# Editing a minibinder against the RsbT co-antagonist protein RsbRD

The target is a bacterial RsbT co-antagonist protein RsbRD N-terminal domain-containing protein.

Target sequence: MSLEVLLAQRKNEIIKDWFDRVVETYPADTSTFLKNRKDPFANPVGSTTLQSLKSLYGELLKGLDEKAVISLLDPVIRIRAIQDFTPSQAVGFVFSLKKAIRHILNKELDRNRFEDELRLFEEQIDALSLIAFNIFVACREKIYQLEANEVKNRTFRAFERAGLVCERPEIEPEFRKFNP

Starting binder sequence: SDEEEDKLSAEEIIQVIFLLTQILNNGDEEAREKLKEMLSKLSPRQIAYLFFLFNPEEQEIILEILKEIKQ

Backbone model:
């Protein structure tokens, strides 16, 4: 039996363990809510997270397709970027898949010589983590740009009301496109 | 003025992420109606703020819904 077959057979247990580890990055009462609230419209964080983990696991079993995994990672990483996680907290959940696999498969890994297969699979998880980091940085940069523009606008308006300046600060042109 | 007047809450942004994900992945009509309801309550500045966070495919969905609201 190959490692790939074993990873597919134990998929639901591995994803459940992985999900539990991911939501444990939240405070305990929030983690309990994310695990237990089943209505996806009442629990968008838990629902989006679980959906992404299921799809990511499926893609990893096929091999790493960078475009596919970007689209699957993006919603969960954007949520974590908005929730003000540190970079390690936001993307570190990808590494916890390694722990989930070793926890669920610990007997099979002890009995069998999967060391080389597991190492190669874990290299794909490492590559996925780097992709997640790039998504996080891009999203956090957009958030910082929005916040910086807002600070400039508030500061300019305060000075304008006090009669101290006449020029408007620079703002991103894309915001102006969407003023109906 | 108060910074919250023009800002979306983290919960609001997260809800939009979830709804767009359901629309894109599943064609979820309930998610689309909920997004329409949510966008109808936002100011133009809030929509522009939100818009910057999303990719062109997601932006296209938001624009389609905004056109429906104006009708």
């Amino acid at each position: 039996m190959s490692l790939e077959v074993l990873l597919a057979q134990r998929k639901n247990e591995i994803i459940k363990d992985w999900f539990d580890r991911v939501v444990e990055t939240y405070p305990a009462d929030t983690s309990t809510f994310l695990k237990n609230r089943k209505d996806p419209f009442a629990n968008p964080v838990g629902s989006t997270t679980l959906q992404s983990l299921k799809s990511l696991y499926g893609e990893l079993l096929k091999g790493l397709d960078e475009k596919a995994v970007i689209s699957l990672l993006d919603p969960v990483i954007r949520i974590r970027a908005i929730q003000d996680f540190t970079p390690s907290q936001a993307v570190g959940f990808v590494f916890s898949l390694k722990k989930a696999i070793r926890h669920i498969l610990n007997k099979e890994l002890d009995r069998n010589r999967f060391e080389d297969e597991l190492r190669l699979f874990e290299e794909q998880i490492d590559a996925l983590s780097l992709i997640a980091f790039n998504i996080f940085v891009a999203c956090r940069e957009k958030i910082y740009q929005l916040e910086a523009n807002e600070v400039k606008n508030r500061t300019f308006r305060a000075f304008e009301r006090a009669g101290l300046v006449c020029e408007r600060p620079e703002i991103e042109p894309e915001f102006r496109k969407f003023n109906p | 003025s108060d910074e919250e007047e023009d800002k979306l809450s983290a919960e609001e942004i997260i809800q939009v992420i979830f709804l767009l994900t359901q629309i894109l992945n599943n064609g979820d009509e309930e998610a689309r109606e909920k997004l329409k309801e949510m966008l109808s309550k936002l100011s133009p500045r809030q929509i522009a703020y939100l818009f910057f966070l999303f990719n062109p495919e997601e932006q296209e969905i938001i624009l389609e819904i905004l056109k429906e609201i104006k009708q």

Structures and outcomes alike are computed rather than measured, with each change in binding reflecting how a structure prediction model rates the variant's interface.

## Y49Q

Y49, in the binder's third helix, rests against the target's L146. The variant with glutamine here is predicted to improve binding, and it becomes the working design.

Q49 keeps the contact with L146 and adds a hydrogen bond to the target's E150. Glutamine probably suits this border between nonpolar and charged surface, since its methylene groups can lie against leucine while its amide reaches the carboxylate. The gain comes even though the binder's A48 and F51 lose their contacts with the target's F175 and F178.

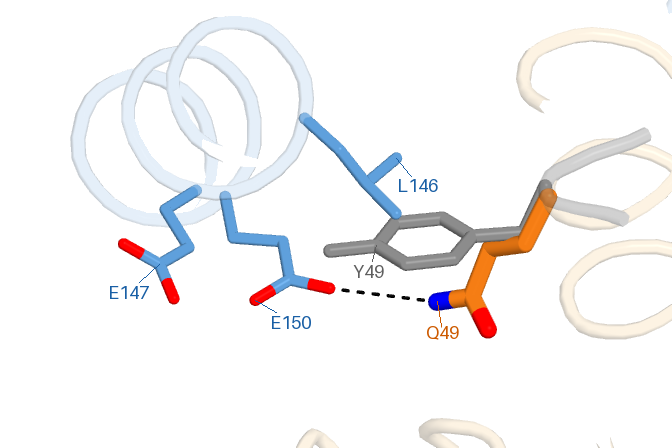
Y49Q is shown with the target's L146, E147 and E150, with the old side chain gray, the new one orange and target residues blue, as in all the close-ups. Only one of the repeated predictions is pictured each time, with dashes for its possible hydrogen bonds; the discussion ignores those that don't recur across predictions.

## S1A and I17P

The binder's S1 only grazes the target's R161, while I17, in the first helix, lies against the target's P75, R78 and I79. This variant ranks far lower than the working design.

The model cannot place the binder with confidence. Proline is the likelier cause, because it lacks the backbone NH that a helix needs and cannot reach as far as isoleucine, but the edits are not tested separately.

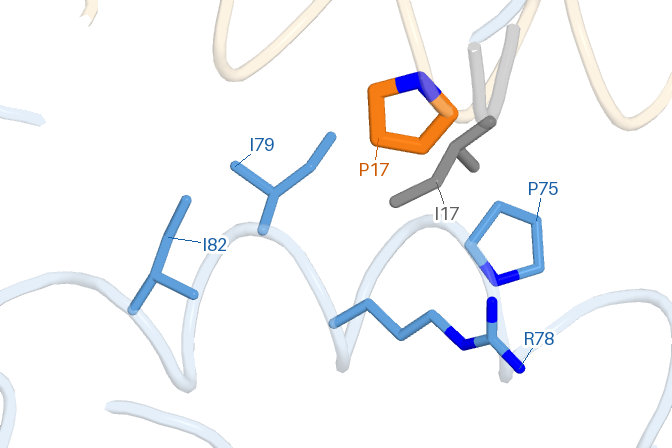
I17P is shown with the target's P75, R78, I79 and I82.

## A48G and N55Y

Neither A48, in the binder's third helix, nor N55, in the loop after it, makes a consistent contact in the working design. The variant is superior by the score, and both edits are carried forward.

G48 also stays clear of the target, but Y55 lies against the target's D74 and R78 and forms a hydrogen bond to D74. Tyrosine offers a flat face to arginine and a hydroxyl to aspartate. Elsewhere, the binder's E58 no longer sits near the like-charged D74, and its E3 gains contact with the target's R154. The tyrosine is a plausible source of the improvement, though a share for G48 cannot be excluded.

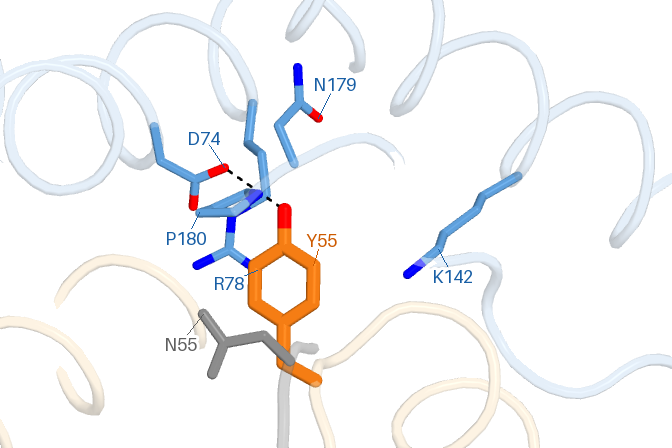
N55Y is shown with the target's D74, R78, K142, N179 and P180.

## D6N and L53A

The binder's D6 lies in the opening loop with no regular partner. L53, in the third helix, nestles against the target's K142, I143 and L146. The pair of edits is predicted to impair binding severely.

No reliable arrangement of the complex emerges. Alanine would leave much of the leucine's nonpolar site empty, which seems a more likely explanation than the loss of a charge at position 6.

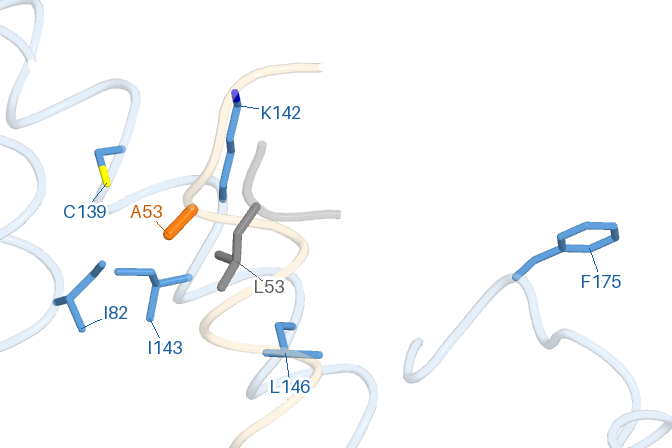
L53A is shown with the target's I82, C139, K142, I143, L146 and F175.

## D6E and F52K

D6 is again edited, this time along with the binder's F52, whose ring in the third helix meets the target's K142, Q145 and L146. The variant ranks about level with the working design, and neither edit is kept.

E6 finds no partner, and K52 retains only L146. The binder's Q49 also loses its contacts with L146 and E150, and its L53 loses K142. The contacts do not explain why these losses cost so little.

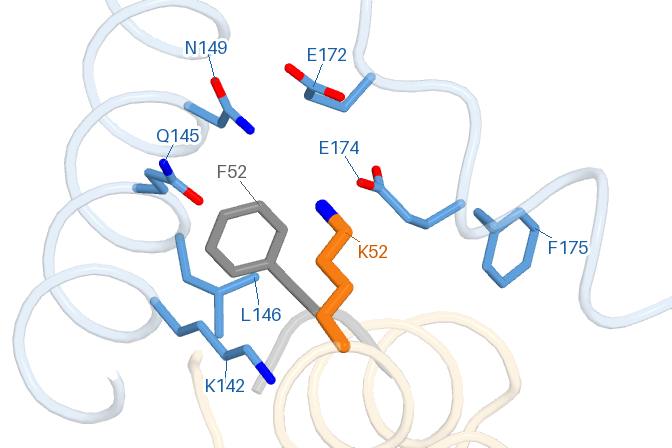
F52K is shown with the target's K142, Q145, L146, N149, E172, E174 and F175.

## R45S and F54M

R45, in the binder's third helix, forms a salt bridge with the target's E150, although it also sits near the positive R157. F54, in the following loop, leans on the target's R78. With both replaced, the design is expected to be a weaker binder.

S45 makes no lasting contact, and M54 merely brushes R78 and K142. Three other interactions disappear: the binder's I17 with I79, and the hydrogen bonds from its Q22 and Q49 to the target's Q51 and E150. Leaving E150 without either partner may outweigh any relief of repulsion, and losing the ring beside R78 may add to the cost.

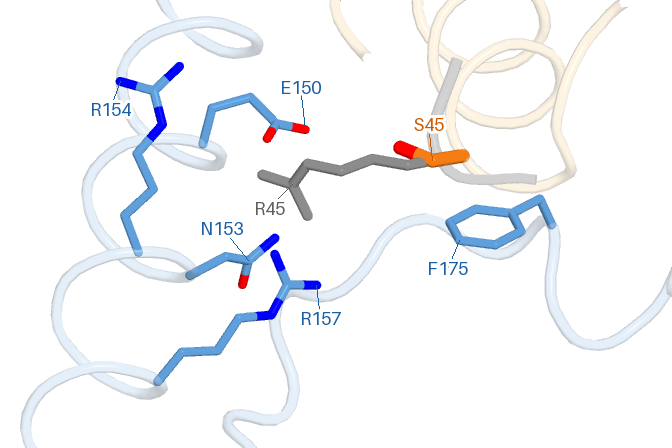
R45S is shown with the target's E150, N153, R154, R157 and F175.

## I14A and K34D

I14, in the binder's first helix, fits against the target's I79, I82 and Q83. K34, in the second helix, lies along the target's F41. The variant is markedly inferior by the score.

Its position on the target is too uncertain to assign contacts. Both edits remove nonpolar surface: alanine is too short to fill the isoleucine's place, and aspartate swaps lysine's long hydrocarbon stem for a charge close to the backbone. Either or both could be responsible.

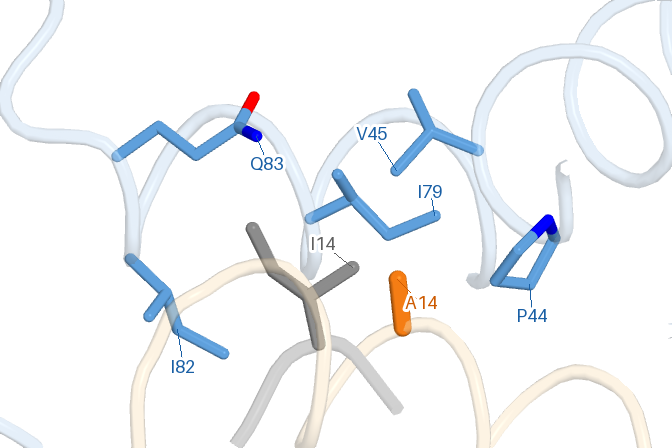
I14A is shown with the target's P44, V45, I79, I82 and Q83.

## L53Y

This edit puts an aromatic ring where the binder's L53 meets the target's K142, I143 and L146. The variant ranks lower.

The binder settles into a different position, with Y53 touching the target's I82 and L146. Its Q15 gains the target's P44, but its E3, Q49 and F52 lose their close contacts with R154, L146 and K142, respectively. Tyrosine appears too bulky or too rigid for the site. Taken with the alanine variant, this suggests that leucine is close to the size the site accommodates.

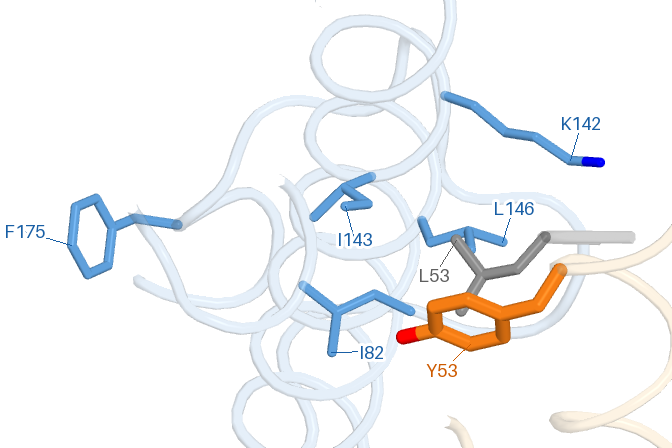
L53Y is shown with the target's I82, K142, I143, L146 and F175.

## E3T and F18Y

E3, near the binder's N-terminus, lies against the target's R154 and forms a salt bridge with it. F18, in the first helix, sits against the target's P40, F41 and P44. Together these edits are predicted to impair binding.

T3 makes only glancing contact with R154. Y18 keeps the same partners as phenylalanine, and the binder's Q15 gains P44. The lost salt bridge could account for the decline, as could a hydroxyl brought into nonpolar surroundings. The variant cannot distinguish the two.

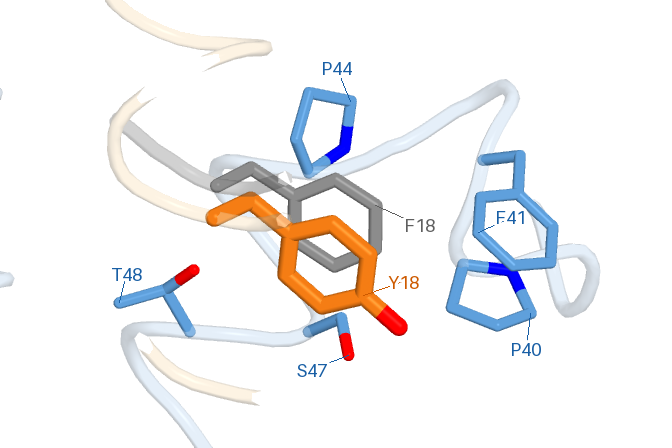
F18Y is shown with the target's P40, F41, P44, S47 and T48.

## E30Y

E30, in the binder's second helix, is one of the side chains around the target's F41. Tyrosine here leaves predicted binding essentially unchanged, so the working design stands.

Y30 also touches F41, while the binder's K34 loses its contact with that ring. One contact may simply be traded for another.

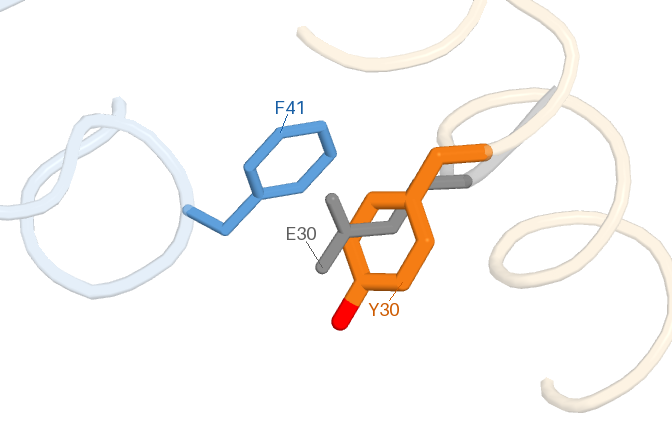
E30Y is shown with the target's F41.

## Q15V

The binder's Q15, in the first helix, lies just within reach of the target's F41 and P44. The score hardly separates the valine variant from the working design, and the edit is not adopted.

V15 has no regular contact with the target, and the binder's E3 loses its close fit against R154. The glutamine's slight contacts seem to contribute little.

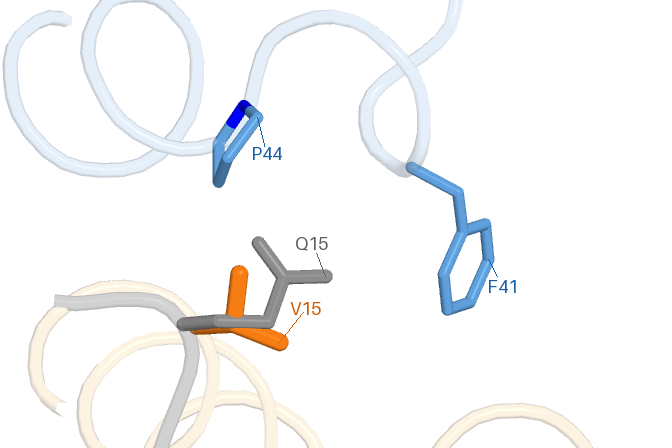
Q15V is shown with the target's F41 and P44.

## L53Q and F54D

These edits change neighboring binder residues: L53, against the target's K142, I143 and L146, and F54, against its R78. The result is expected to be a much weaker binder.

The model finds no convincing way to dock it. Two hydrophobic side chains have become polar, and burying them would carry a cost in lost hydration. Aspartate could in principle pair with R78, but any such benefit is evidently insufficient. The result fits the earlier variants at both positions without showing which edit matters more.

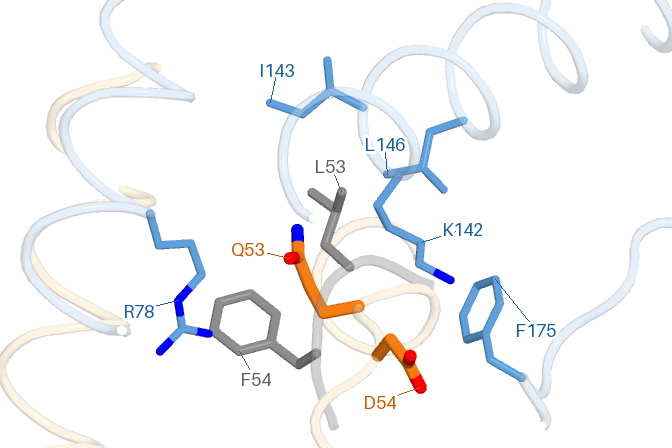
L53Q and F54D are shown with the target's R78, K142, I143, L146 and F175.

## F18D

The ring of the binder's F18 meets the target's P40, F41 and P44. With aspartate in its place, the variant falls far below the working design in the ranking.

No binding geometry is predicted with confidence. Because this is a single edit, the loss can be assigned to position 18. Proline and phenylalanine rings favor a broad nonpolar partner and offer little to stabilize a carboxylate. The earlier tyrosine, which preserves the ring, at least preserves these contacts.

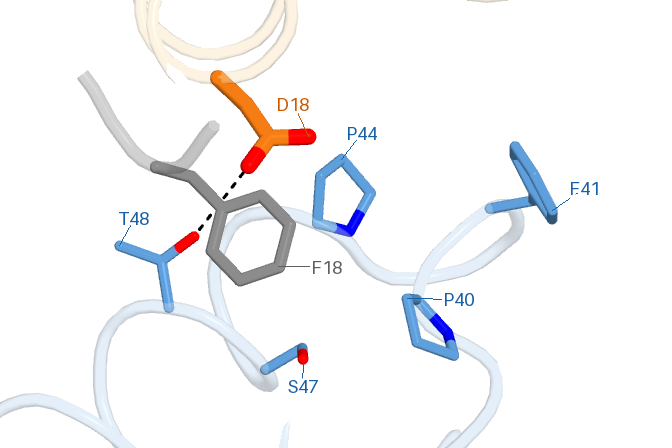
F18D is shown with the target's P40, F41, P44, S47 and T48.

## I17L and E30Q

The binder's I17 touches the target's P75, R78 and I79, and its E30 touches F41. Predicted binding stays about the same after these conservative edits, and neither is carried forward.

L17 keeps only R78, while Q30 still meets F41. The binder's E3 gains the target's R157, and its Q22 loses the hydrogen bond to Q51. Position 17 seems to tolerate another helix-compatible hydrophobic residue, and position 30 appears not to need its charge.

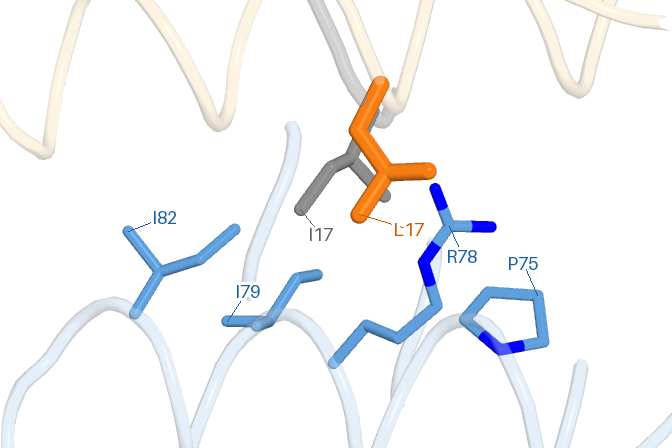
I17L is shown with the target's P75, R78, I79 and I82.

## V16G and F51M

V16 is in the binder's first helix and F51 in its third, and neither has a consistent target partner in the working design. This variant ranks higher and becomes the new working design.

G16 and M51 make no regular target contacts either, and the binder's E3 loses its close contact with R154. The contacts therefore do not explain the gain. A change in how the binder's helices fit together is possible, but neither edit can be credited alone.

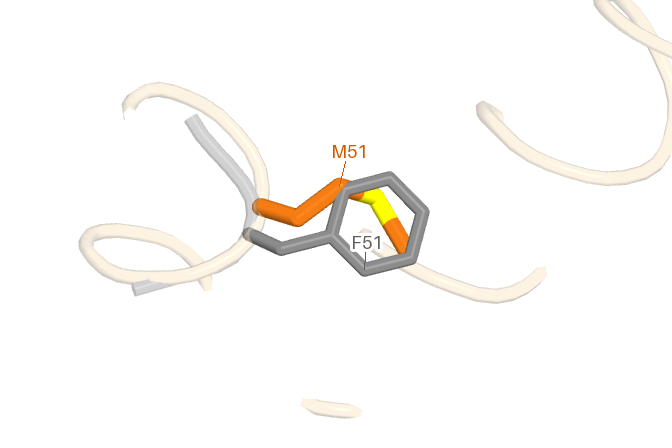
F51M is shown with no target residue near enough to be drawn.

## Q15M

The binder's Q15 still only skims the target's F41 and P44. Methionine is neither superior nor inferior by the score to any notable degree, and the working design keeps glutamine.

M15 does settle against P44, but the added contact brings no predicted benefit. Together with the valine variant, this suggests a permissive position at the rim of the interface.

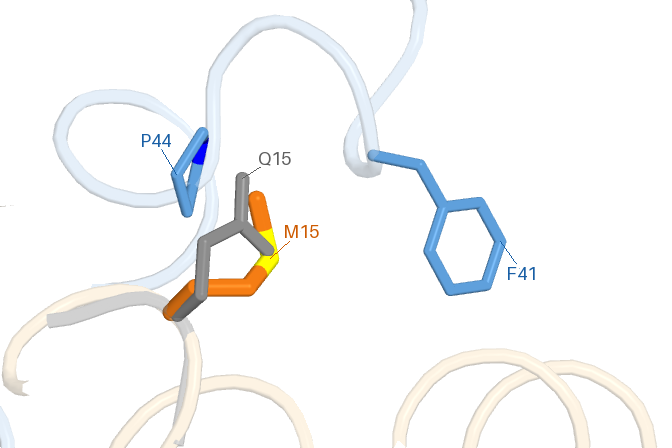
Q15M is shown with the target's F41 and P44.

## E33A

E33, in the binder's second helix, has no persistent contact with the target. The alanine variant ranks about the same and is not retained.

A33 has no target partner either. Both residues suit a helix, so little change is to be expected at a position outside the interface.

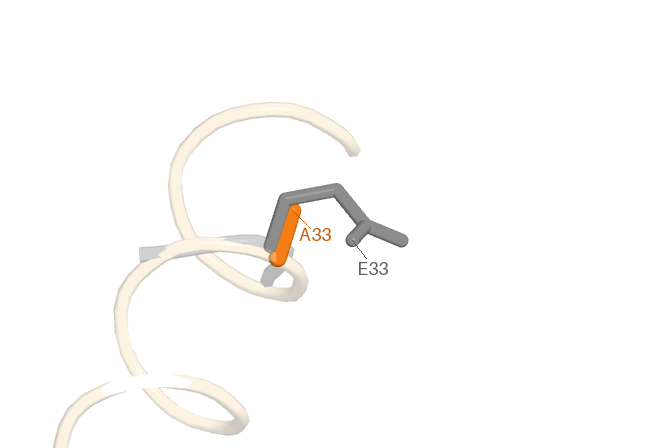
E33A is shown with no target residue near enough to be drawn.

## The final design

The best design overall carries V16G, A48G, Y49Q, F51M and N55Y. It ranks far higher than the starting binder, and its interface is predicted with confidence.

Final binder sequence: SDEEEDKLSAEEIIQGIFLLTQILNNGDEEAREKLKEMLSKLSPRQIGQLMFLFYPEEQEIILEILKEIKQ

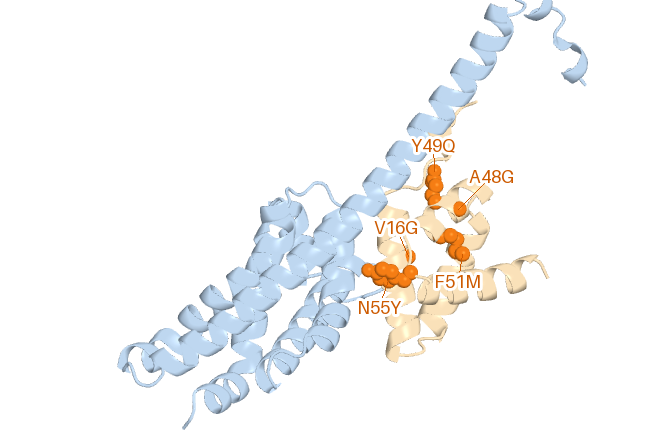
The whole final complex is shown with the target pale blue, the binder pale orange and the side chains that differ from the start as orange spheres.

## What this target wants from a binder

The predictions favor nonpolar side chains of well-matched size at the center of the interface. Binder position 18 wants a ring, preferably phenylalanine, against the target's P40, F41 and P44. Position 53 favors leucine against K142, I143 and L146. Branched hydrophobic residues at binder positions 14 and 17 cover the target's surface from P75 to Q83, and phenylalanine at 54 is worth keeping, although edits at these three positions are only tested in pairs.

Around this center, the predictions favor side chains that combine surface contact with a polar interaction. Glutamine at binder position 49, serving the target's L146 and E150, has the most direct support. Tyrosine at 55, against D74 and R78, and arginine at 45, paired with E150, are supported by paired edits. Binder positions 15, 30 and 33 tolerate the substitutions tried, as does 52 apparently, while G16, G48 and M51 belong to improved variants without any clear role in contact.

The predictions argue against a carboxylate at binder position 18 and a bulky ring at 53. Less directly, they also warn against proline within the first helix, shortening the side chains at 14 or 53, and making 53 and 54 polar.